Notebook: a nanobody against the type II secretion system protein GspH

The target was GspH, a type II secretion system protein from unclassified Nitrosomonadales; the chain used may be one domain of it. The binder was a nanobody of 118 residues. Both chains are numbered sequentially from the first residue shown, so the nanobody positions do not follow an antibody numbering scheme.

Target sequence: MVIAGIMLGMVSFNAMPDDRQALQHDAQRIALLLQLARDEAIVRNRPIAFEAEADRYRFLLHDENTWQILKQDDLLREREFKRFPVTFSITPPLIGQTTPLRIIFGREPVDKPFVLTLAVGDAQAAIRADGIGHFTVE

Starting binder sequence: EVQLVESGGGLVQPGGSLRLSCAASDYTVILDLMGWYRQAPGKGREFVAAIDYNGKPYYADSVKGRFTISRDNSKNTVYLQMNSLRAEDTAVYYCAAAILGAARFDYWGQGTQVTVSS

Predicted starting complex, target first:
């Protein structure tokens, strides 16, 4: 008789110390890069999008009516998460949700505030954007 | 509420193959990331594979090249083809899913046993 612990479903993942550190490092980097992307969208007078999948994130520039990957930008290049799979939520929810997650910074200096939550295993981190250029990790 | 039902587990010899299936019962939500975790007796759950709504797969290093994940969005079903099975693959395999915009895998199946033994 094979049994009791599995049936209860009470035991969740134990977050490994490396997972928490890795997610915090990624979140701190993303917060800085979101600030840069927001500032660059204003300076370039072109929208910039943050786009994330379960293992990586990237930035796109809207130019010539298309979204173009910023692969050759030293700062806004595509990067892999240190741990995967990463899941996301954003508050308030994005209208017209698409997969992967996409957050668009327009050309204007005032944006809508949001909280982006990232998770891997039992670890979580959140990035709070105040809509006026400040991004903080919680 | 979303319910996930696994099938396809069983006993197989080393080097053999099994195909796991996981069907979601609730079509009112979009399941974005679906995948498989496994748990051997006395160990924590470990990630095996996941696939997003667009069909991009993600694999743990321990199964890359041997396991293939796929999904059928019209049936809300994810599949795990397990080839070249080894004794260390013996575990209960759990289907897991995250809805679009969720920061966690909030939905879990009851598990299906896979045993690799001579």
């Amino acid at each position: 008789m094979v049994i009791a612990g599995i049936m209860l479903g009470m035991v969740s993942f134990n977050a490994m110390p490396d997972d928490r550190q890795a997610l915090q490092h990624d979140a701190q980097r993303i917060a800085l890069l979101l600030q840069l992307a927001r500032d660059e969208a204003i300076v370039r007078n072109r929208p910039i999008a943050f786009e994330a999948e379960a293992d990586r994130y990237r930035f796109l520039l809207h130019d010539e009516n298309t979204w173009q990957i910023l692969k050759q930008d030293d700062l806004l290049r595509e990067r892999e998460f240190k741990r995967f799979p990463v899941t996301f939520s954003i508050t308030p929810p994005l209208i017209g949700q698409t997969t992967p997650l996409r957050i668009i910074f327009g050309r204007e200096p005032v944006d809508k505030p949001f909280v982006l939550t990232l998770a891997v295993g039992d670890a979580q981190a959140a990035i709070r954007a105040d809509g006026i250029g400040h991004f903080t990790v919680e | 509420e979303v319910q996930l039902v696994e099938s396809g587990g069983g006993l197989v010899q080393p080097g053999g193959s099994l195909r796991l299936s996981c069907a979601a019962s609730d079509y009112t939500v979009i399941l974005d990331l679906m995948g498989w975790y496994r748990q051997a007796p006395g160990k924590g759950r470990e990630f095996v594979a996941a696939i997003d709504y667009n069909g991009k797969p993600y694999y743990a290093d321990s199964v890359k090249g041997r396991f293939t994940i796929s999904r059928d969005n019209s049936k809300n079903t994810v599949y795990l083809q397990m080839n070249s099975l080894r004794a260390e693959d013996t575990a209960v395999y759990y289907c897991a899913a995250a809805i679009l915009g969720a920061a966690r895998f909030d939905y879990w199946g009851q598990g299906t046993q896979v045993t690799v033994s001579s």

Everything said here about binding, structures and outcomes alike, comes from computed predictions and not from measurement.

In the starting model, the nanobody sat on target strands around Glu53, Arg56 and Thr87 to Ile90, and on the loops at Ala54-Asp55, Phe84 to Val86 and Gly96 to Pro100. From CDR1, binder Leu33 lay against target Ala54 and Pro85, and the Asp32 side chain hydrogen-bonded to Thr99. Framework Phe47 rested on target Phe84 and Pro85. In CDR2, Lys56 formed salt bridges with target Glu53 and Asp55, although target Arg56 and Arg58 were close by with the same charge. Asn54 and Tyr58 used their side chains to hydrogen-bond to the target backbone at Thr99 and Ala54. In CDR3, Leu100 contacted Gln97, Phe105 covered Pro85 and Thr87, and the backbones of Ala103 and Arg104 hydrogen-bonded to Thr87.

In the trials below, each change was made to the best design so far, called the template.

1. The change p.Ala102Gly, in CDR3, was predicted to stabilize the complex, and it entered the template. Ala102 had made only slight contact with target Thr87, Phe88 and Ser89. Gly102 formed a backbone-to-backbone hydrogen bond with Phe88, while binder Ile30 and Tyr53 gained contact with Thr98, and Asp32 with Thr99. Losing the methyl group may have let the loop come closer to the strand.

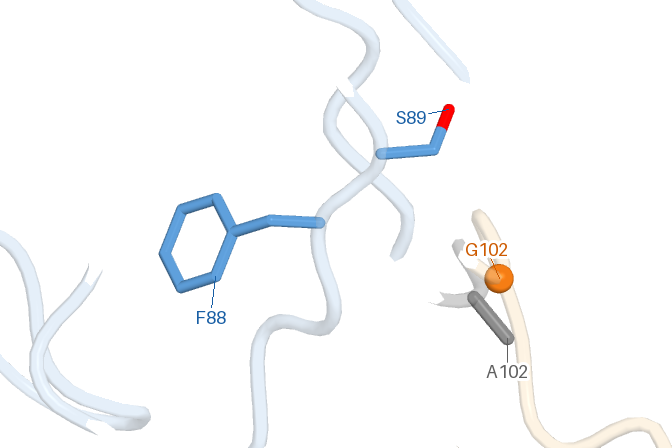
Close-up of p.Ala102Gly with target Phe88 and Ser89; the old side chain is gray, the new one orange and the target's residues blue. Dashes in these pictures mark polar contacts in a single prediction; the text follows the consensus of the predictions, so the two can differ.

2. The change p.Lys56Glu, in CDR2, was predicted to destabilize the complex strongly, and the template stayed as it was. Lys56 had formed salt bridges with target Glu53 and Asp55. With glutamate the model no longer gave a trustworthy placement, so no new contacts could be read. The likely reason is charge: a negative side chain would be repelled by this acidic pair.

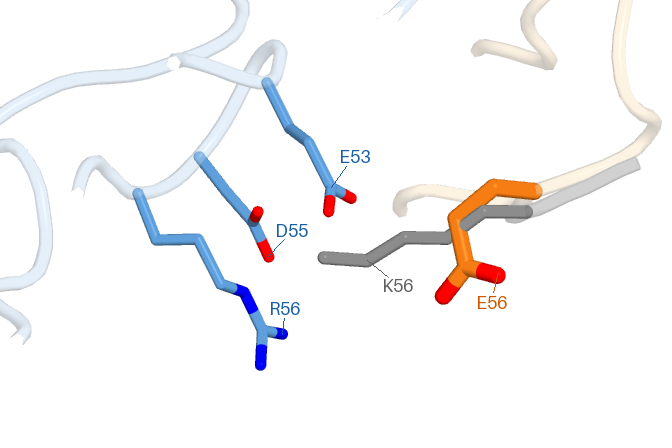
Close-up of p.Lys56Glu with target Glu53, Asp55 and Arg56.

3. The paired change p.Tyr53Gln/p.Tyr58Arg, both in CDR2, was expected to hurt binding badly and was not kept. Tyr53 had touched target Thr98, and Tyr58 had lain against Ala54, Asp55 and Phe84. Two aromatic surfaces were removed together, which may have cost packing, but the interface could not be modelled with confidence and the trial could not divide the blame.

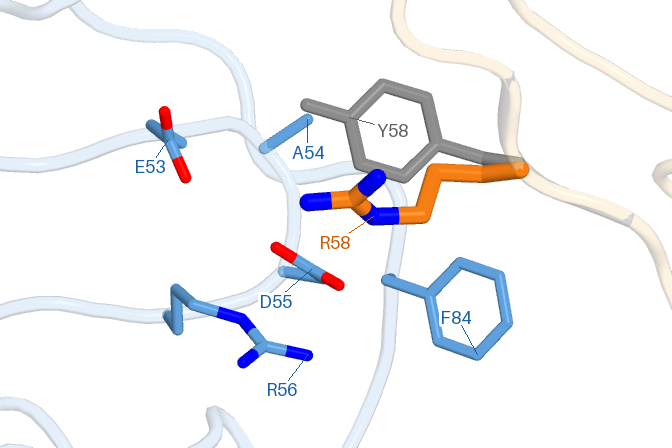
Close-up of p.Tyr58Arg, laid onto the earlier design's pose, with target Glu53, Ala54, Asp55, Arg56 and Phe84.

4. The paired change p.Leu100Arg/p.Arg104Ile, in CDR3, gave weaker predicted binding, so the template was unchanged. Arg100 kept contact with target Gln97 and Thr98 and hydrogen-bonded to the Gln97 backbone, but Leu100's contacts with Phe88 and Leu101 were gone. Ile104 rested on Ala119, and its backbone hydrogen-bonded to Thr87. Elsewhere, Ile30, Asp32 and Tyr53 lost their contacts with Thr98 and Thr99. Those losses may have outweighed the local gains; neither change can be singled out.

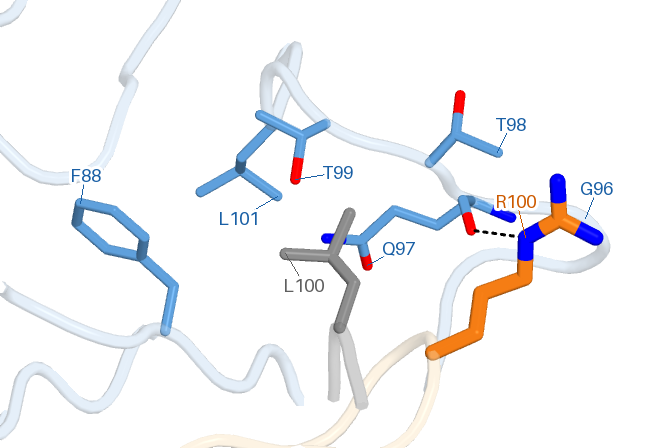
Close-up of p.Leu100Arg with target Phe88, Gly96, Gln97, Thr98, Thr99 and Leu101.

5. The change p.Lys56Tyr, in CDR2, was predicted to be very harmful, and the template stood. It removed the positive charge that had bridged target Glu53 and Asp55. No reliable arrangement of the tyrosine emerged. An uncharged ring probably could not replace lysine's attraction to the two acids.

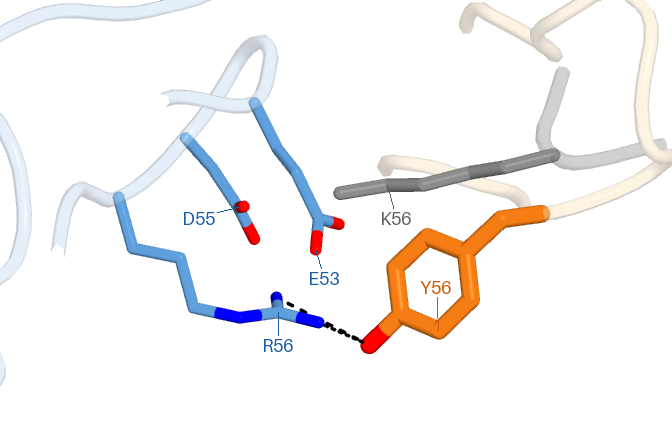
Close-up of p.Lys56Tyr with target Glu53, Asp55 and Arg56.

6. The change p.Leu33Val, in CDR1, was predicted to destabilize the complex, though not drastically, and was set aside. Leu33 had lain against target Ala54 and Pro85; Val33 touched Thr87 and Thr99 instead. Binder Ala50 and Ala98 gained contacts, and Arg104 gained a hydrogen bond to Gln124, but Asn54 lost its bond to the Thr99 backbone and Ile30 left Thr98. The shorter side chain perhaps filled the apolar spot less well.

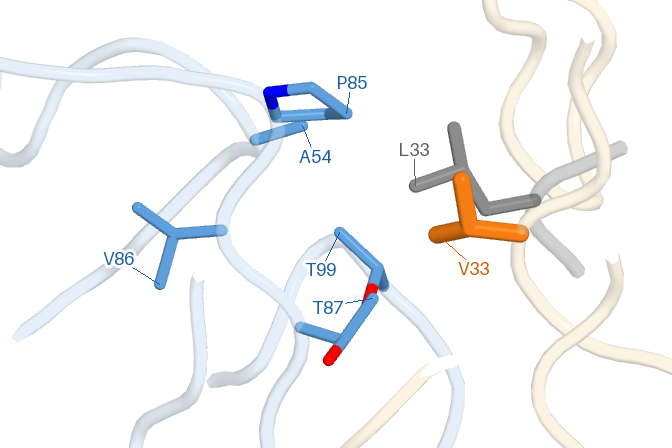
Close-up of p.Leu33Val with target Ala54, Pro85, Val86, Thr87 and Thr99.

7. The paired change p.Leu100Tyr/p.Arg104Asp, in CDR3, was expected to hurt severely, and the template did not move. Leu100 had contacted target Phe88, Gln97, Thr98 and Leu101, while Arg104 had made only light contact with Thr87, Ala119 and Gln124. The predicted placement became unreliable. The larger ring, the reversed charge or both could be at fault.

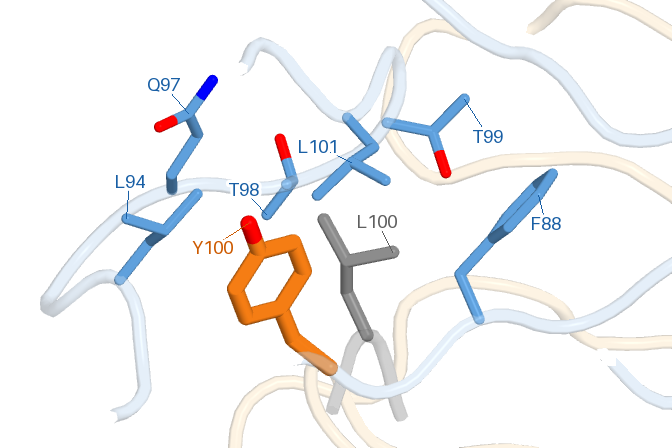
Close-up of p.Leu100Tyr with target Phe88, Leu94, Gln97, Thr98, Thr99 and Leu101.

8. The paired change p.Ile30Tyr/p.Leu33Pro, in CDR1, was predicted to destabilize the complex strongly and was dropped. Ile30 had touched target Thr98, and Leu33 had covered Ala54 and Pro85. No dependable interface was predicted afterwards. Proline restricts the backbone and may have disturbed the loop, but the added tyrosine was not tested separately.

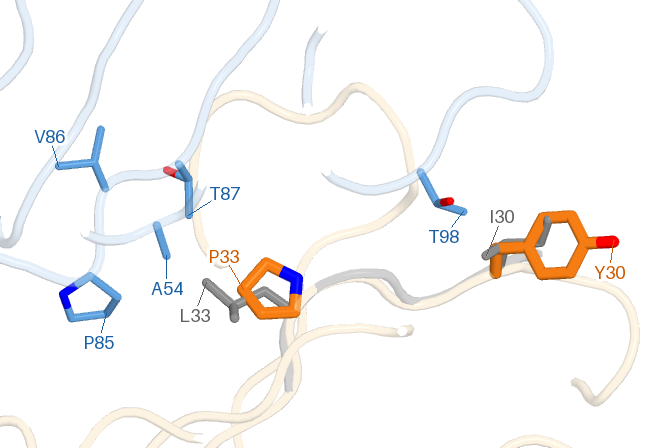
Close-up of p.Ile30Tyr/p.Leu33Pro, laid onto the earlier design's pose, with target Ala54, Pro85, Val86, Thr87 and Thr98.

9. The paired change p.Tyr58Arg/p.Gly101Phe, in CDR2 and CDR3, gave much weaker predicted binding, leaving the template in place. Tyr58 had lain against target Ala54, Asp55 and Phe84, and Gly101 had shared a backbone-to-backbone hydrogen bond with Phe88. The new contacts could not be modelled with confidence. A bulky ring in place of glycine may have crowded the loop, though the arginine came with it.

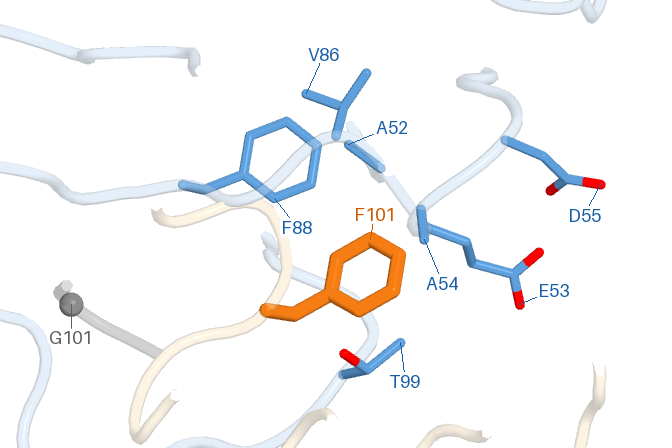
Close-up of p.Gly101Phe, laid onto the earlier design's pose, with target Ala52, Glu53, Ala54, Asp55, Val86, Phe88 and Thr99.

10. The change p.Asp106Gly, at the end of CDR3, was predicted to be helpful, and it joined p.Ala102Gly in the template. Neither Asp106 nor Gly106 made a steady contact with the target. The one gain was a hydrogen bond from the binder's Arg104 side chain to target Gln124. The contacts alone do not account for the improvement.

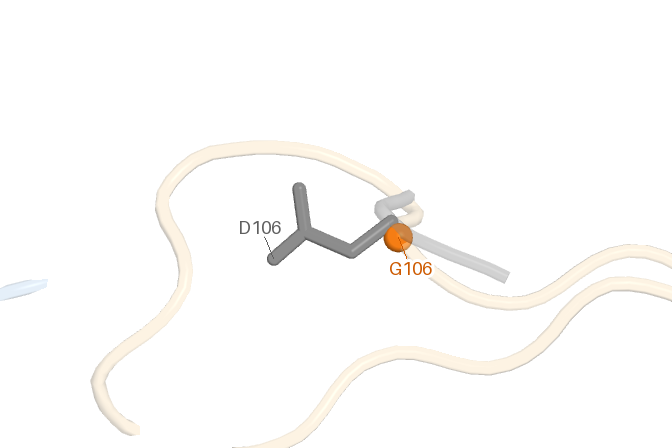
Close-up of p.Asp106Gly, with no target residue near enough to be drawn.

11. The change p.Lys56Arg, in CDR2, was expected to hurt, by a moderate margin, and was not carried forward. Arg56 of the binder kept the salt bridge with target Glu53 and lay against it, but the one with Asp55 was missing. Leu100 also lost contact with target Leu101. Keeping the positive charge was apparently not enough, as arginine's different shape may have served the acidic pair less well.

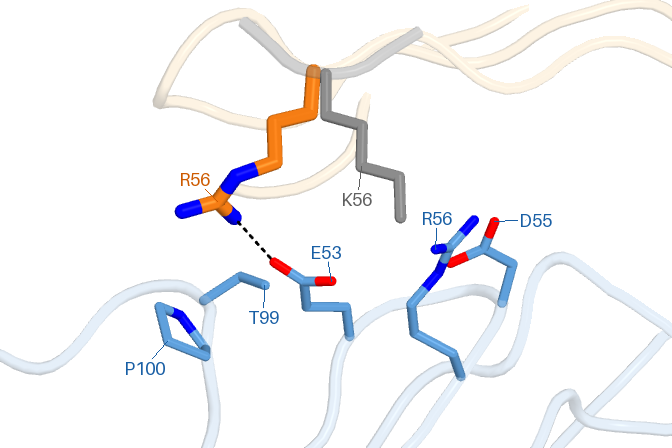
Close-up of p.Lys56Arg with target Glu53, Asp55, Arg56, Thr99 and Pro100.

12. The paired change p.Leu100Gln/p.Arg104Gly, in CDR3, was predicted to stabilize the complex, and both residues entered the template. Gln100 kept contact with target Gln97 and Thr98 but gave up Leu101. Arg104 had hydrogen-bonded through its side chain to Gln124 and to the backbone of Gly121 and Asp122; Gly104 instead used its backbone to bond to Thr87. Leu33 gained contact with Pro85, Lys56 with Glu53 and Ala103 with Phe88, while Gly101 and Ala103 lost backbone hydrogen bonds. A polar glutamine may suit the polar Gln97-Thr98 surface, but the two changes were never separated.

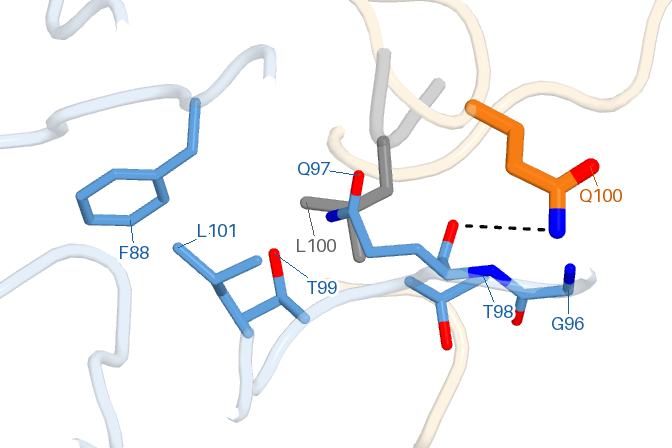
Close-up of p.Leu100Gln with target Phe88, Gly96, Gln97, Thr98, Thr99 and Leu101.

13. The paired change p.Gly102Ala/p.Gly104Arg, which restored two earlier CDR3 residues, was predicted to be harmful, and the template kept both glycines. Ala102 touched target Thr87, Phe88 and Ser89 as lightly as Gly102 had, and residue 104 kept its backbone bond to Thr87. Ala103 even gained a backbone bond to Gln124. The listed contacts do not explain the loss; the added bulk may have made the loop less able to settle.

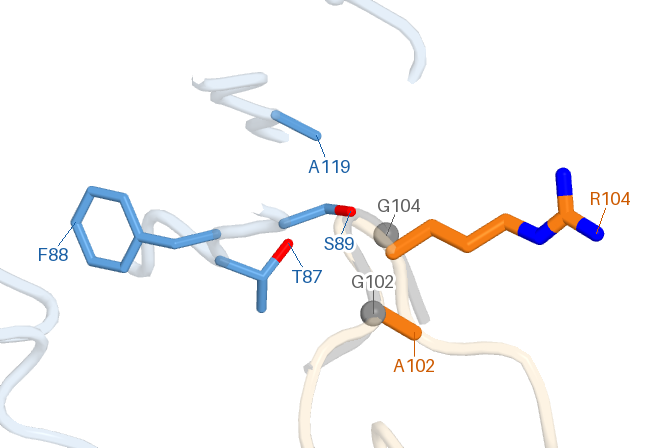
Close-up of p.Gly102Ala/p.Gly104Arg with target Thr87, Phe88, Ser89 and Ala119.

14. The change p.Ala98Val, at the start of CDR3, was predicted to be harmless, with binding about level, and the template was retained. Val98 made fuller contact with target Thr87 than Ala98 had. Meanwhile Leu33 gained Thr99 but lost Ala54. The small gain in apolar surface may have been offset by that shift.

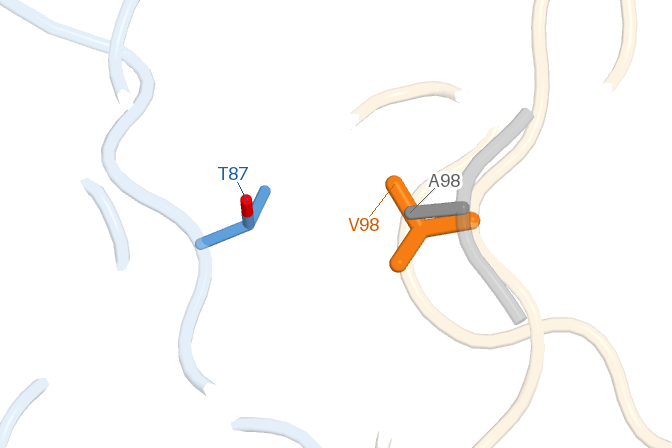
Close-up of p.Ala98Val with target Thr87.

15. The paired change p.Tyr59Trp/p.Gly104Tyr, in CDR2 and CDR3, was predicted to destabilize the complex strongly, so neither residue was adopted. Trp59 grazed target Phe84 just as Tyr59 had. Tyr104 kept the backbone bond to Thr87 and added contact with Ala119 and Gln124, including a hydrogen bond to Gln124, while Ala103 lost Phe88. More contacts did not mean stronger predicted binding here, and those seen do not explain so large a drop.

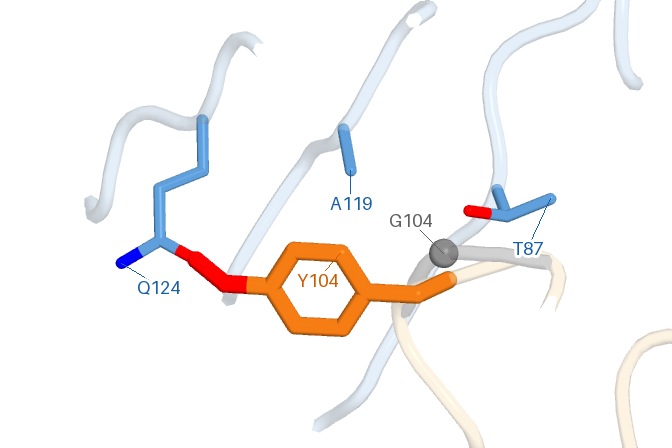
Close-up of p.Gly104Tyr with target Thr87, Ala119 and Gln124.

16. The paired change p.Leu33Tyr/p.Gly104Asn, in CDR1 and CDR3, was expected to hurt badly, and the template remained. Leu33 had lain against target Ala54, Pro85 and Thr87, and the Gly104 backbone had bonded to Thr87. The model lost confidence in the interface. Tyrosine may be too large for leucine's place, but asparagine could have contributed.

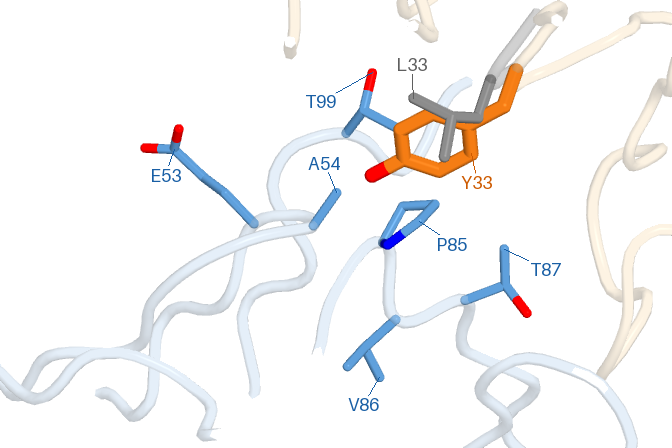
Close-up of p.Leu33Tyr with target Glu53, Ala54, Pro85, Val86, Thr87 and Thr99.

17. The change p.Tyr58Arg, in CDR2 and now tested alone, gave weaker predicted binding, and the template was left alone. Arg58 formed salt bridges with target Glu53 and Asp55 and still touched Asp55 and Phe84. However, the tyrosine's hydrogen bond to the Ala54 backbone and its contact with Ala54 were gone, as was Lys56's salt bridge with Asp55. The new arginine probably competed with Lys56 for the same acids.

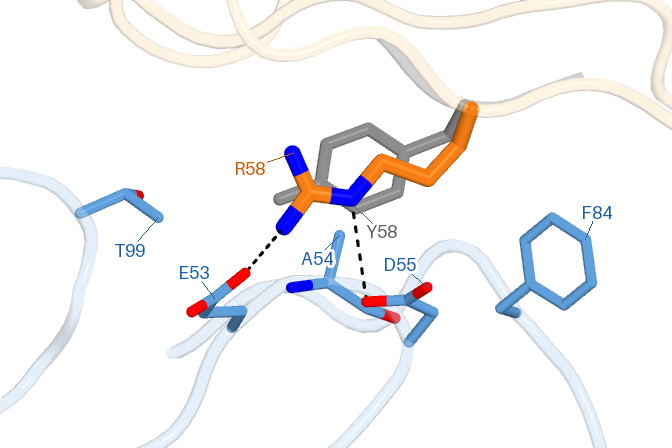
Close-up of p.Tyr58Arg with target Glu53, Ala54, Asp55, Phe84 and Thr99.

The best design overall was therefore the template from trial 12, carrying p.Leu100Gln/p.Ala102Gly/p.Arg104Gly/p.Asp106Gly. Its predicted binding was far stronger than that of the starting design, with a confidently modelled interface.

Final binder sequence: EVQLVESGGGLVQPGGSLRLSCAASDYTVILDLMGWYRQAPGKGREFVAAIDYNGKPYYADSVKGRFTISRDNSKNTVYLQMNSLRAEDTAVYYCAAAIQGGAGFGYWGQGTQVTVSS

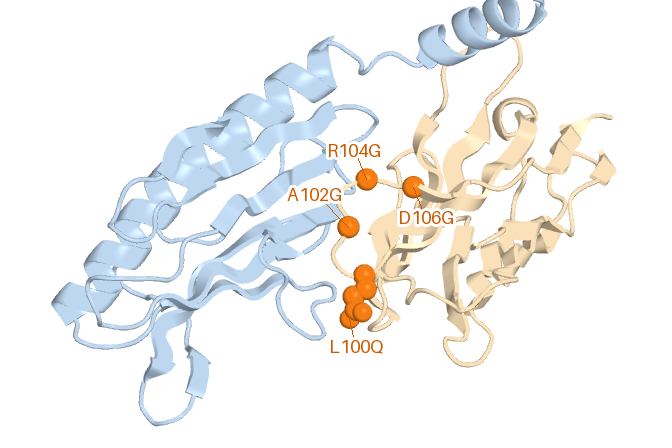
The whole final complex, with the target in pale blue, the binder in pale orange and the side chains that differ from the start as orange spheres.

What this target wants from a binder

The predictions favor a lysine at binder position 56, facing target Glu53 and Asp55. Glutamate and tyrosine were each far worse there, and even arginine was worse. Position 58 favors tyrosine, which combines an aromatic face against Phe84 with a hydrogen bond to the Ala54 backbone; arginine alone weakened predicted binding.

Position 33 favors leucine against Ala54, Pro85 and Thr87. Valine alone was worse; proline and tyrosine failed in pairs, so their own effects are less certain. Asp32 and Asn54, which hydrogen-bond to Thr99, and Phe47, which covers Phe84 and Pro85, belong to the final interface too, but were never varied.

In CDR3, the predictions favor small residues close to the Thr87-Ser89 strand. Glycine at 102 helped on its own, as did glycine at 106, for reasons the contacts do not show. Glycine at 104 and glutamine at 100 came together, so their separate worth is unknown. Every bulkier residue tried at 104 after that accompanied a loss, but always alongside another change.

The choices to avoid are a negative or uncharged side chain at 56, a second positive charge at 58 and, more tentatively, bulk at 101 or 104. A longer contact list is not a sufficient guide: the tyrosine at 104 added contacts in a pair that was predicted to bind far less well.